# Substitutions in a helical minibinder against a glucanase

The target is a glucanase from Gammaproteobacteria, and the sequence used here may be a single domain of the enzyme.

Target sequence: MFRQPVPGLAWEQFKKDYISQEGRVIDPSDARKITTSEGQSYGMFFALAANDRAAFDNLLDWTQNNLAQGSLKENLPAWLWGKKENSKWEVLDSNSASDGDVWMAWSLLEAGRLWKEQRYTDIGSALLKRIAREEVVTVPGLGSMLLPGKVGFAEDNSWRFNPSYLPPTLAQY

Starting design, a 66-residue minibinder: QISEAELTKQMRKAMQKYNKEMEALEKKFEKEDPNDEEARKKKRKASRKAGRKLMKPFAELLKKFQ

Folding the sequences together gives this model.
């Protein structure tokens, strides 16, 4: 449940430190200046928590255009984007990251509810259906499992929740 | 099978539990020196564990959502 907006200072500092003007969350610790779908999902969630619809839209638009080939309704986002050795900026790994995908879908559904905007709900719902179809499997004897991504034999993706750049702002919400 | 509305309701409950855990975690580490590497490492490990607990029930919920 969202209560009051996150204190503006913490969110404004996060924007200043990590979010580019074009709406991507940059990991400054990687020489490739990477952006991940997981980072985008946290940025969108923080923007939602701060009631910053402009930043939310900026993050969403960048994600759709650069990680999802124009549409999160049609595609799971690629998990890794950054600078290649030839100085070209592009998707570095087109696999998905299921934890980030779930977080992003939830943020969109909540944004649609809180801001009464069907566009966010439509995107979140389509993404959620795709996660269920492409990233969940039933394993005999183990039940349903969320795969790390749509290419489903990746090892533990604990780096996808790398807290070195993620402030503990969820508790304020 | 569950509806999208029921899935969203369950996801919100999970988020509320996560927020409570993160609040407790922040309080547990609030007196630590922010430059203490071992304290920061322990806090990151606990934060990742809380995140995994948040995500764990979603596979079953998503299966039912189908």
């Amino acid at each position: 449940m969202f209560r009051q907006p996150v204190p503006g200072l913490a969110w404004e500092q996060f924007k200043k430190d990590y979010i580019s003007q074009e709406g991507r969350v940059i990991d400054p610790s990687d020489a490739r200046k990477i952006t991940t779908s997981e980072g985008q999902s946290y940025g969108m969630f923080f923007a939602l928590a701060a009631n910053d619809r402009a930043a939310f839209d900026n993050l969403l638009d960048w994600t759709q255009n650069n990680l999802a080939q124009g549409s999160l309704k049609e595609n799971l986002p690629a998990w890794l984007w950054g600078k290649k050795e030839n100085s070209k900026w592009e998707v570095l790994d087109s696999n998905s990251a299921s934890d980030g995908d779930v977080w992003m879908a939830w943020s969109l559904l909540e944004a649609g509810r809180l801001w009464k905007e069907q566009r966010y709900t439509d995107i979140g719902s389509a993404l959620l259906k795709r996660i269920a179809r492409e990233e969940v499997v039933t394993v005999p004897g183990l039940g349903s499992m969320l795969l790390p991504g749509k290419v489903g034999f990746a090892e533990d993706n604990s780096w996808r929740f790398n807290p070195s750049y993620l402030p503990p702002t969820l508790a304020q919400y | 099978q569950i509806s999208e509305a029921e899935l969203t309701k369950q996801m919100r409950k999970a988020m509320q539990k996560y927020n409570k855990e993160m609040e407790a975690l922040e309080k547990k580490f609030e007196k630590e020196d922010p430059n203490d590497e071992e304290a920061r490492k322990k806090k990151r490990k606990a934060s990742r564990k809380a995140g995994r607990k948040l995500m764990k029930p979603f596979a079953e919920l998503l299966k039912k959502f189908q």

The target site spans helices and strands. Its helical part offers the nonpolar V102, W103, W106, L109, L128, I131 and A132 alongside the polar or charged D99, E110, R113, S125 and K129. The strands contribute V136, T138, S144, M145 and L146. The binder meets this surface with two helices.

All structures and binding effects described here are inferred by computation, not measured. Each trial is compared with the working design, the best one so far.

## Trial 1: R12S and F58Y

With R12S and F58Y, the binder ranks lower than the starting design. R12, on binder helix 1, originally forms a salt bridge with target E110, while F58 on helix 2 rests against target V102. Serine gives up the charge and tyrosine adds a hydroxyl at a nonpolar contact. Either could be costly, but the variant has no reliable pose to inspect.

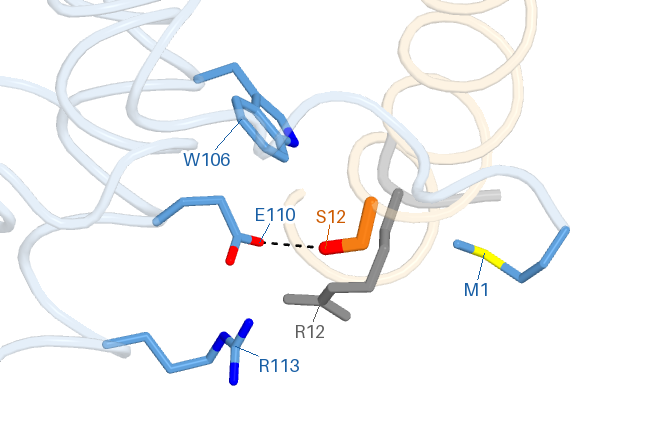
R12S near target W106, E110 and R113, with the old side chain gray, the new one orange and target residues blue. Each close-up shows one of several predicted models, with close polar atoms joined by dashes; only those that persist from model to model count as bonds in the text.

## Trial 2: M15W and F65I

Pairing M15W with F65I reduces predicted binding. In the starting design, M15 lies against target F45, W103 and W106, and F65 covers target L128 and K129. Tryptophan may crowd the first patch and isoleucine may underfill the second, though the new complex is too uncertain to tell.

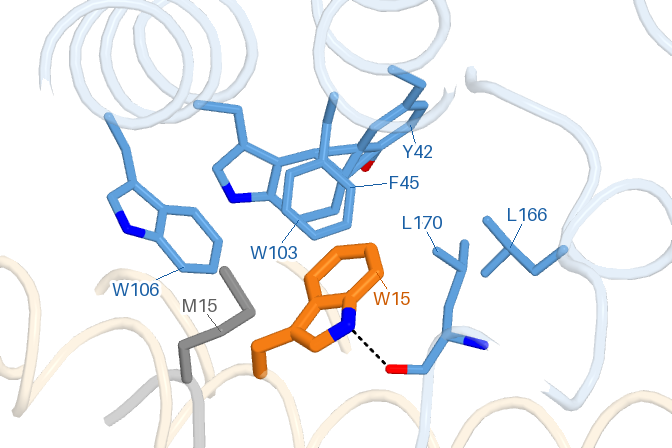
M15W among target F45, W103 and W106.

## Trial 3: T8Y and K63Y

The T8Y and K63Y variant ranks higher. On helix 1, T8 only grazes target W106, L109 and E110, whereas Y8 packs against these and R113 and hydrogen-bonds to E110 and R113. A ring tipped with a hydroxyl seems well suited to this partly nonpolar, partly charged patch. On helix 2, Y63 settles against target S144, which K63 hardly reaches. The two effects are not separated, and both substitutions enter the working design.

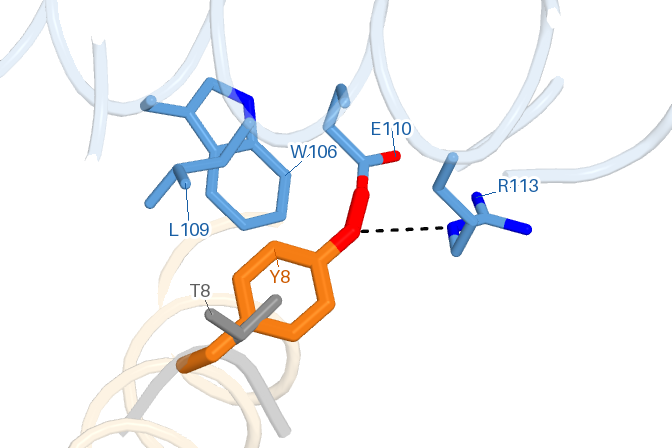
T8Y beside target W106, L109, E110 and R113.

## Trial 4: R12E and R40E

R12E together with R40E is far inferior by the score. In the working design, R12 now touches target W106 and sits near the like-charged R113, while R40 has no persistent contact. Glutamate at position 12 might ease repulsion from R113 only to introduce it with target E110. No dependable pose emerges to test that idea.

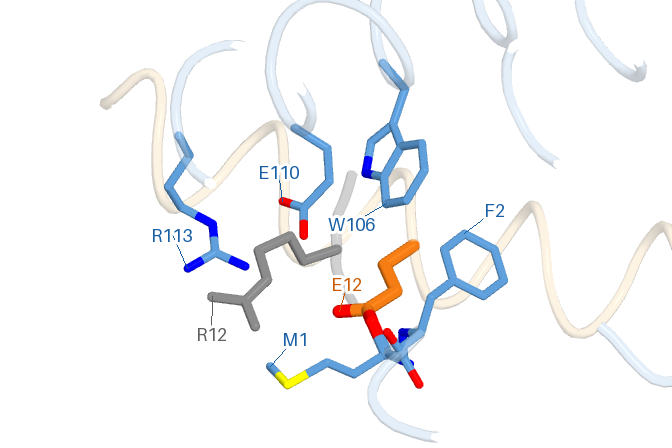
R12E with target W106, E110 and R113.

## Trial 5: R44E

R44E improves predicted binding and is carried forward. The arginine on binder helix 2 leans on target P163, while the glutamate makes no lasting target contact, so the contacts do not explain the gain. One possibility is that an acidic residue relieves charge repulsion along this lysine- and arginine-rich stretch of the binder.

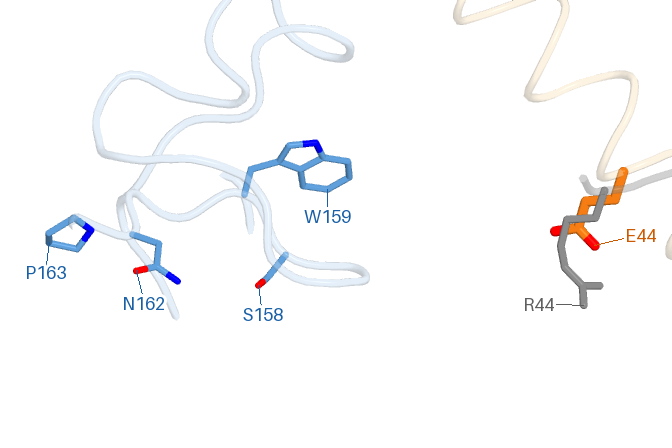
R44E near target W159, N162 and P163.

## Trial 6: N19S

N19S ranks lower than the working design. Neither side chain at this helix 1 position stays in contact with the target, leaving the loss without an evident cause at the interface.

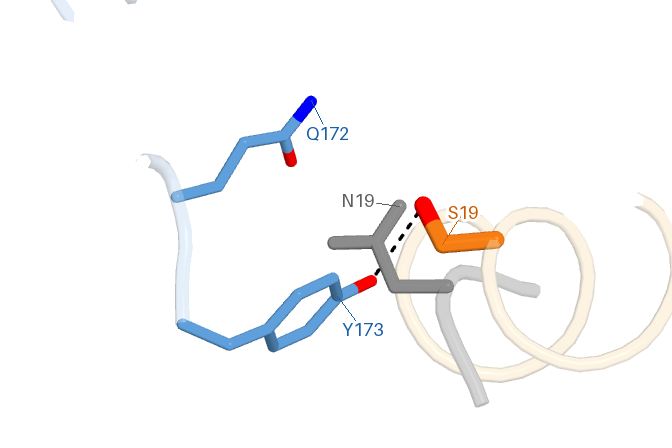
N19S with target Q172 and Y173.

## Trial 7: A59L and Y63S

With A59L and Y63S, predicted binding is reduced. Binder A59 fits against target S144, M145 and L146, but leucine reaches only L146. Binder S63 replaces ring packing on S144 with a hydrogen bond.

The pose also shifts. Binder M55 trades target D99 for W159, and binder E4 and L54 lose their packing on target S125 and W103, respectively. Leucine may be too bulky to sit close to the strands, although Y63S could share responsibility.

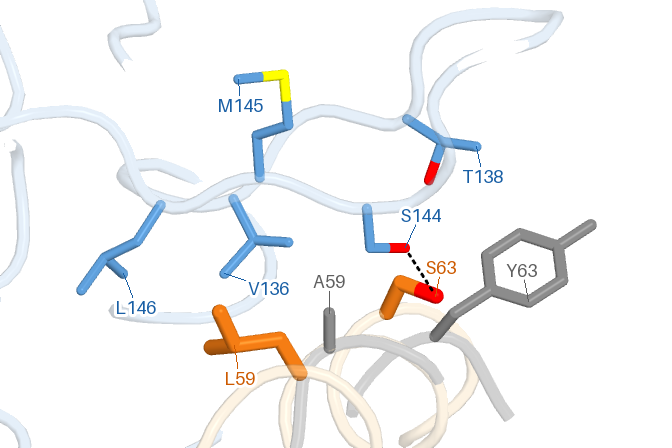
A59L and Y63S beside target S144, M145 and L146.

## Trial 8: M55L and F65I

The combination of M55L and F65I ranks far lower, and the binder cannot be placed with confidence. M55 in the working design spans target D99, V102 and W103, and F65 meets target L128 and K129. Branched replacements may fit these surfaces less well than a flexible methionine and a flat ring. F65I also accompanies the loss in trial 2, but neither trial isolates it.

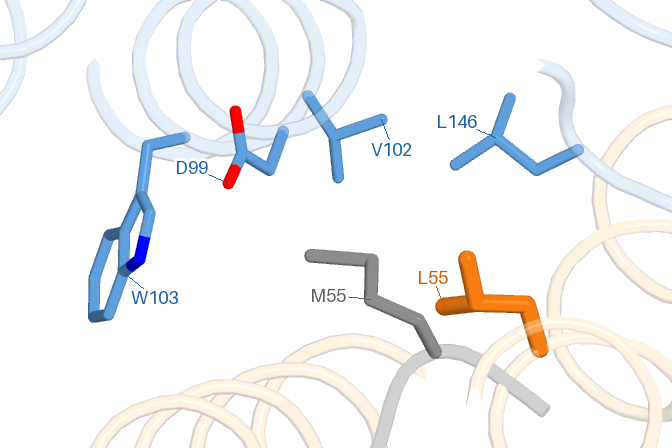
M55L near target D99, V102, W103 and L146.

## Trial 9: R12V and F58S

Introducing R12V and F58S greatly reduces predicted binding and leaves the pose unresolved. Valine is a poorer helix former than arginine and has less reach toward target W106. Serine removes the ring that covers target V102. Lost packing on either binder helix is a plausible cause.

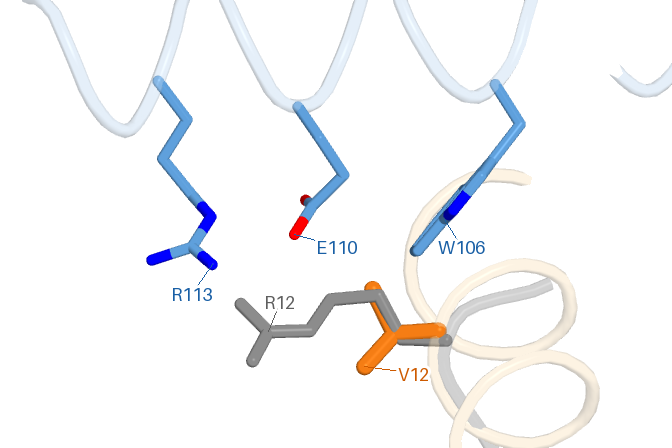
R12V, with the variant laid onto the earlier design's pose, near target W106, E110 and R113.

## Trial 10: M15F and E30A

M15F with E30A is far superior by the score, and both join the working design. Binder F15 contacts target W103 and W106, just as M15 does beforehand, but a rigid aromatic ring may fit these tryptophans more snugly. Binder position 30 has no steady contact before or after, though alanine could support helix 1. The share due to each substitution is unknown.

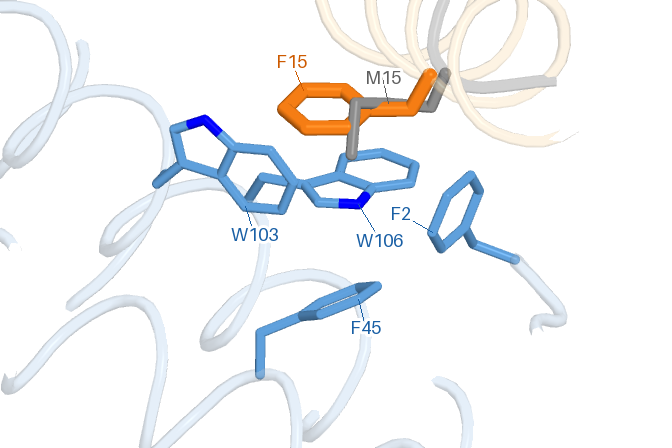
M15F among target F2, F45, W103 and W106.

## Trial 11: E4D

E4D is inferior by the score. Near the start of binder helix 1, E4 touches and hydrogen-bonds to target S125, which aspartate, a methylene shorter, apparently cannot reach.

Nearby contacts rearrange as well. Binder L7 leaves target L128, and Y8 loses its packing on target W106 and its hydrogen bond to E110. In exchange, Y8 bonds to S125, while binder R12 gains a salt bridge to E110 and packing on R113. These gains do not appear to compensate.

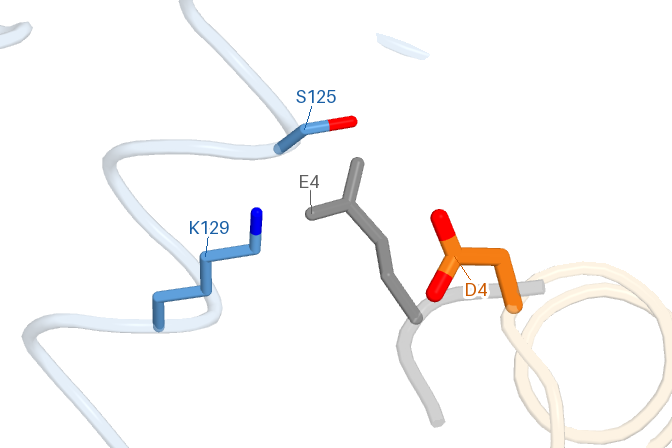
E4D near target S125 and K129.

## Trial 12: Y8D and L62I

When Y8D accompanies L62I, the design ranks far lower and has no trustworthy pose. Aspartate removes the ring lying on target W106 and L109 and could repel E110. Isoleucine moves the branch point of a side chain that fits against target A132 and V136. Y8D is the more drastic chemical change, but either may contribute.

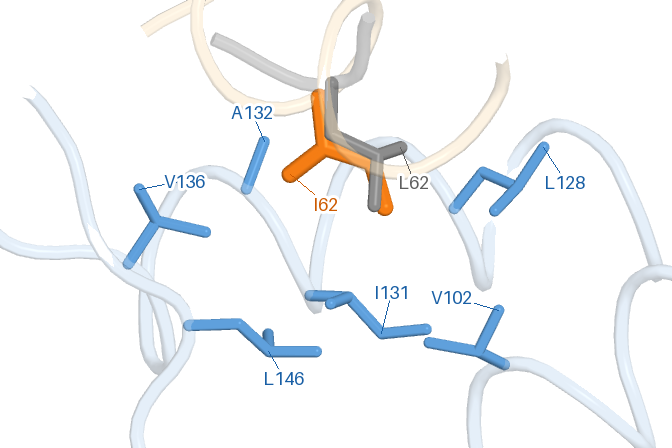
L62I among target L128, I131, A132 and V136.

## Trial 13: Y8W

Y8W alone sharply reduces predicted binding. Tryptophan retains the packing on target W106, L109 and E110 but lacks tyrosine's hydrogen bonds to E110 and R113. Binder E4 also loses its packing on target S125. This suggests that aromatic bulk is not enough at position 8, and that tyrosine's shape and hydroxyl matter.

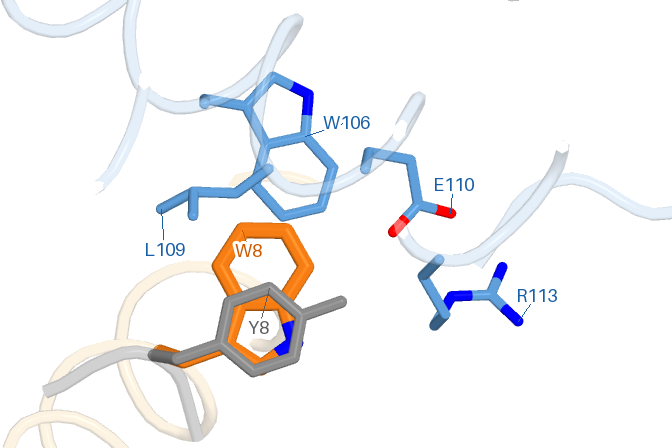
Y8W beside target W106, L109, E110 and R113.

## Trial 14: E60R and F65D

The variant carrying E60R and F65D is far inferior by the score, and its placement is uncertain. Arginine reverses the charge of a binder residue that hydrogen-bonds to target S144. Aspartate at position 65 could in principle pair with target K129, but it sacrifices the nonpolar surface covering L128. Either change could unsettle the end of helix 2.

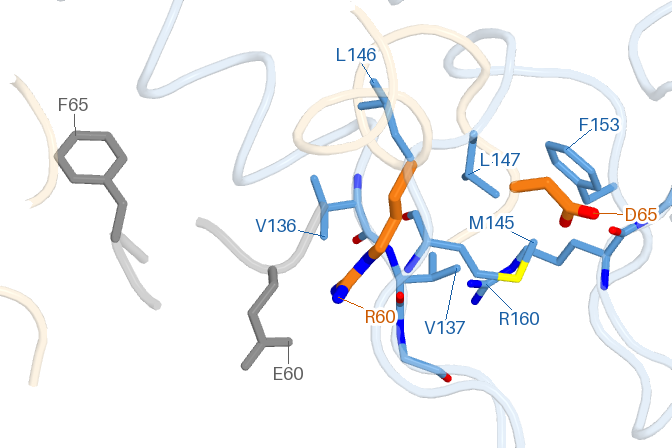
F65D and E60R, with the variant laid onto the earlier design's pose, shown with target V136, T138, M145 and L146.

## Trial 15: N19S and E60P

N19S combined with E60P ranks far lower, with no well-defined complex. Proline cannot supply glutamate's side-chain hydrogen bonding to target S144 and probably distorts helix 2 beside binder A59. N19S is already unfavorable alone in trial 6, so the loss cannot be assigned wholly to proline.

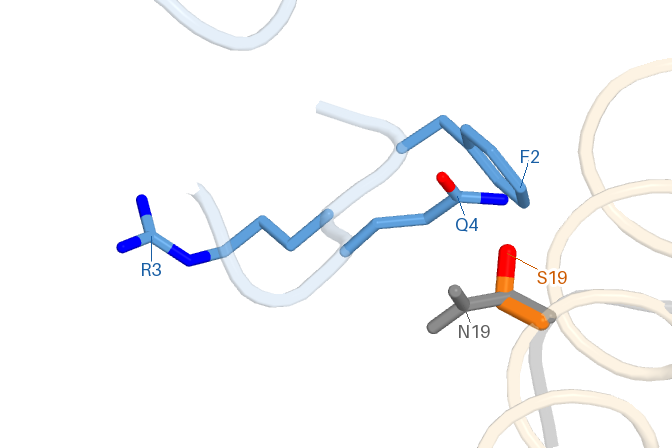
N19S, with the variant laid onto the earlier design's pose, shown with target F2, R3 and Q4.

## Trial 16: E23W

E23W leaves predicted binding essentially unchanged, and the working design keeps E23. This helix 1 glutamate has no regular target partner, whereas tryptophan touches target A171, and binder N19 picks up target Y173. Added contact outside the main site seems to bring little net benefit here.

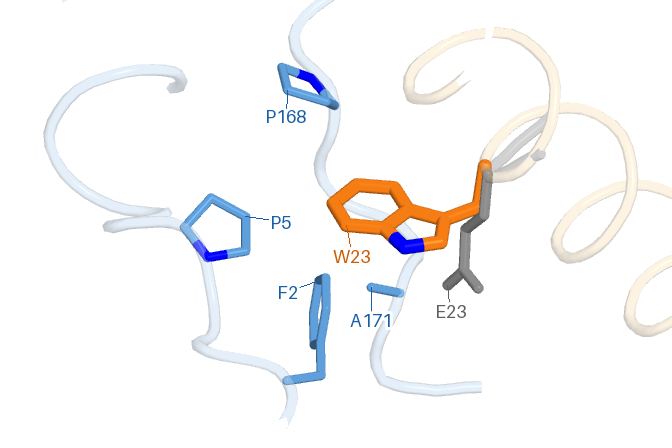
E23W, with the old binder laid onto the new pose, near target P168 and A171.

## Trial 17: A59Y

With A59Y, the binder ranks far lower. Like leucine in trial 7, tyrosine keeps target L146 but loses S144 and M145. This time the substitution stands alone, strengthening the inference that a small side chain lets helix 2 lie close to the strands.

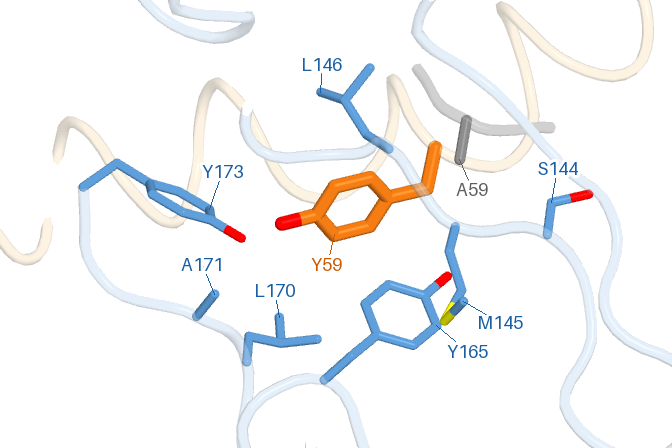
A59Y with target S144, M145 and L146.

## Trial 18: F15W

F15W is far inferior by the score. Tryptophan keeps target W103 and W106 and adds F45, but the pose moves and binder L7 loses target L128. The larger ring may be accommodated only by displacing helix 1, a reading also consistent with trial 2.

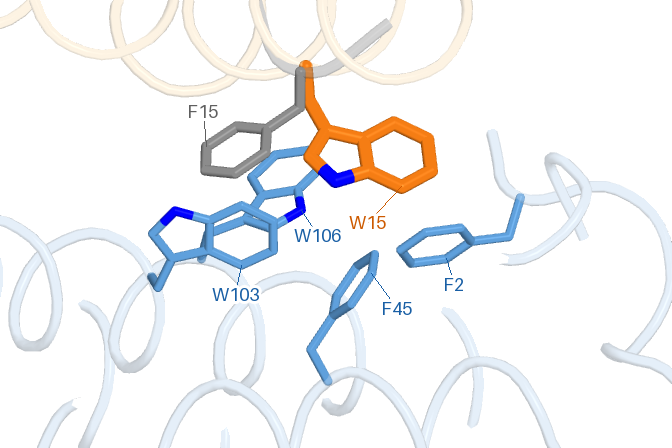
F15W, with the old binder laid onto the new pose, among target F2, F45, W103 and W106.

## The design with T8Y, M15F, E30A, R44E and K63Y

The best design overall is the working design from trial 10, which includes the substitutions kept in trials 3 and 5. It ranks far higher than the start, and its interface is predicted with confidence.

Final sequence: QISEAELYKQMRKAFQKYNKEMEALEKKFAKEDPNDEEARKKKEKASRKAGRKLMKPFAELLYKFQ

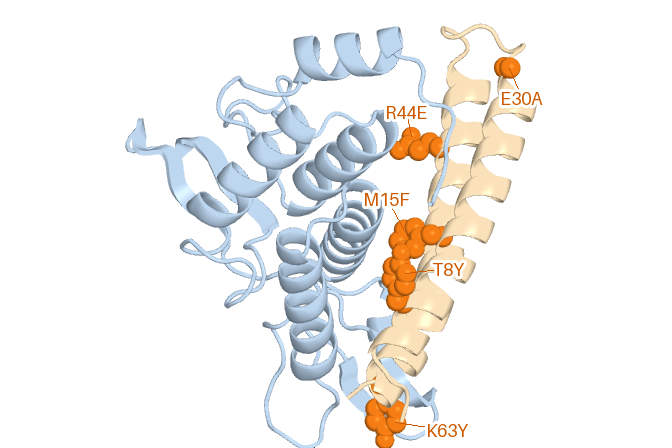
The whole final complex, with the target pale blue, the binder pale orange and side chains that differ from the start as orange spheres.

## What this target wants from a binder

On binder helix 1, the predictions favor aromatic residues of a particular size. Tyrosine at position 8 covers target W106 and L109 while bonding to E110 and R113, and phenylalanine at 15 meets target W103 and W106. Tryptophan is disfavored at both positions. Glutamate at 4 is preferred to aspartate, probably for its reach to target S125. Binder L7, M11 and Y18 extend the packing across target L128, W106 and W103.

On helix 2, the predictions favor a small alanine at 59 against the target strands and, away from the contacts, glutamate over arginine at 44. Binder L54, M55, F58, L62 and F65 form a hydrophobic face, with E60 and Y63 meeting target S144 and Q66 bonding to the backbone of target A132. Support for keeping R12, M55, F58, E60, L62, Y63 and F65 comes only from paired substitutions, so it is less certain.

The computed results argue against enlarging position 59 and, more tentatively, against polar residues in the hydrophobic face or proline within helix 2. An extra contact does not by itself improve predicted binding, especially when it disturbs the existing fit.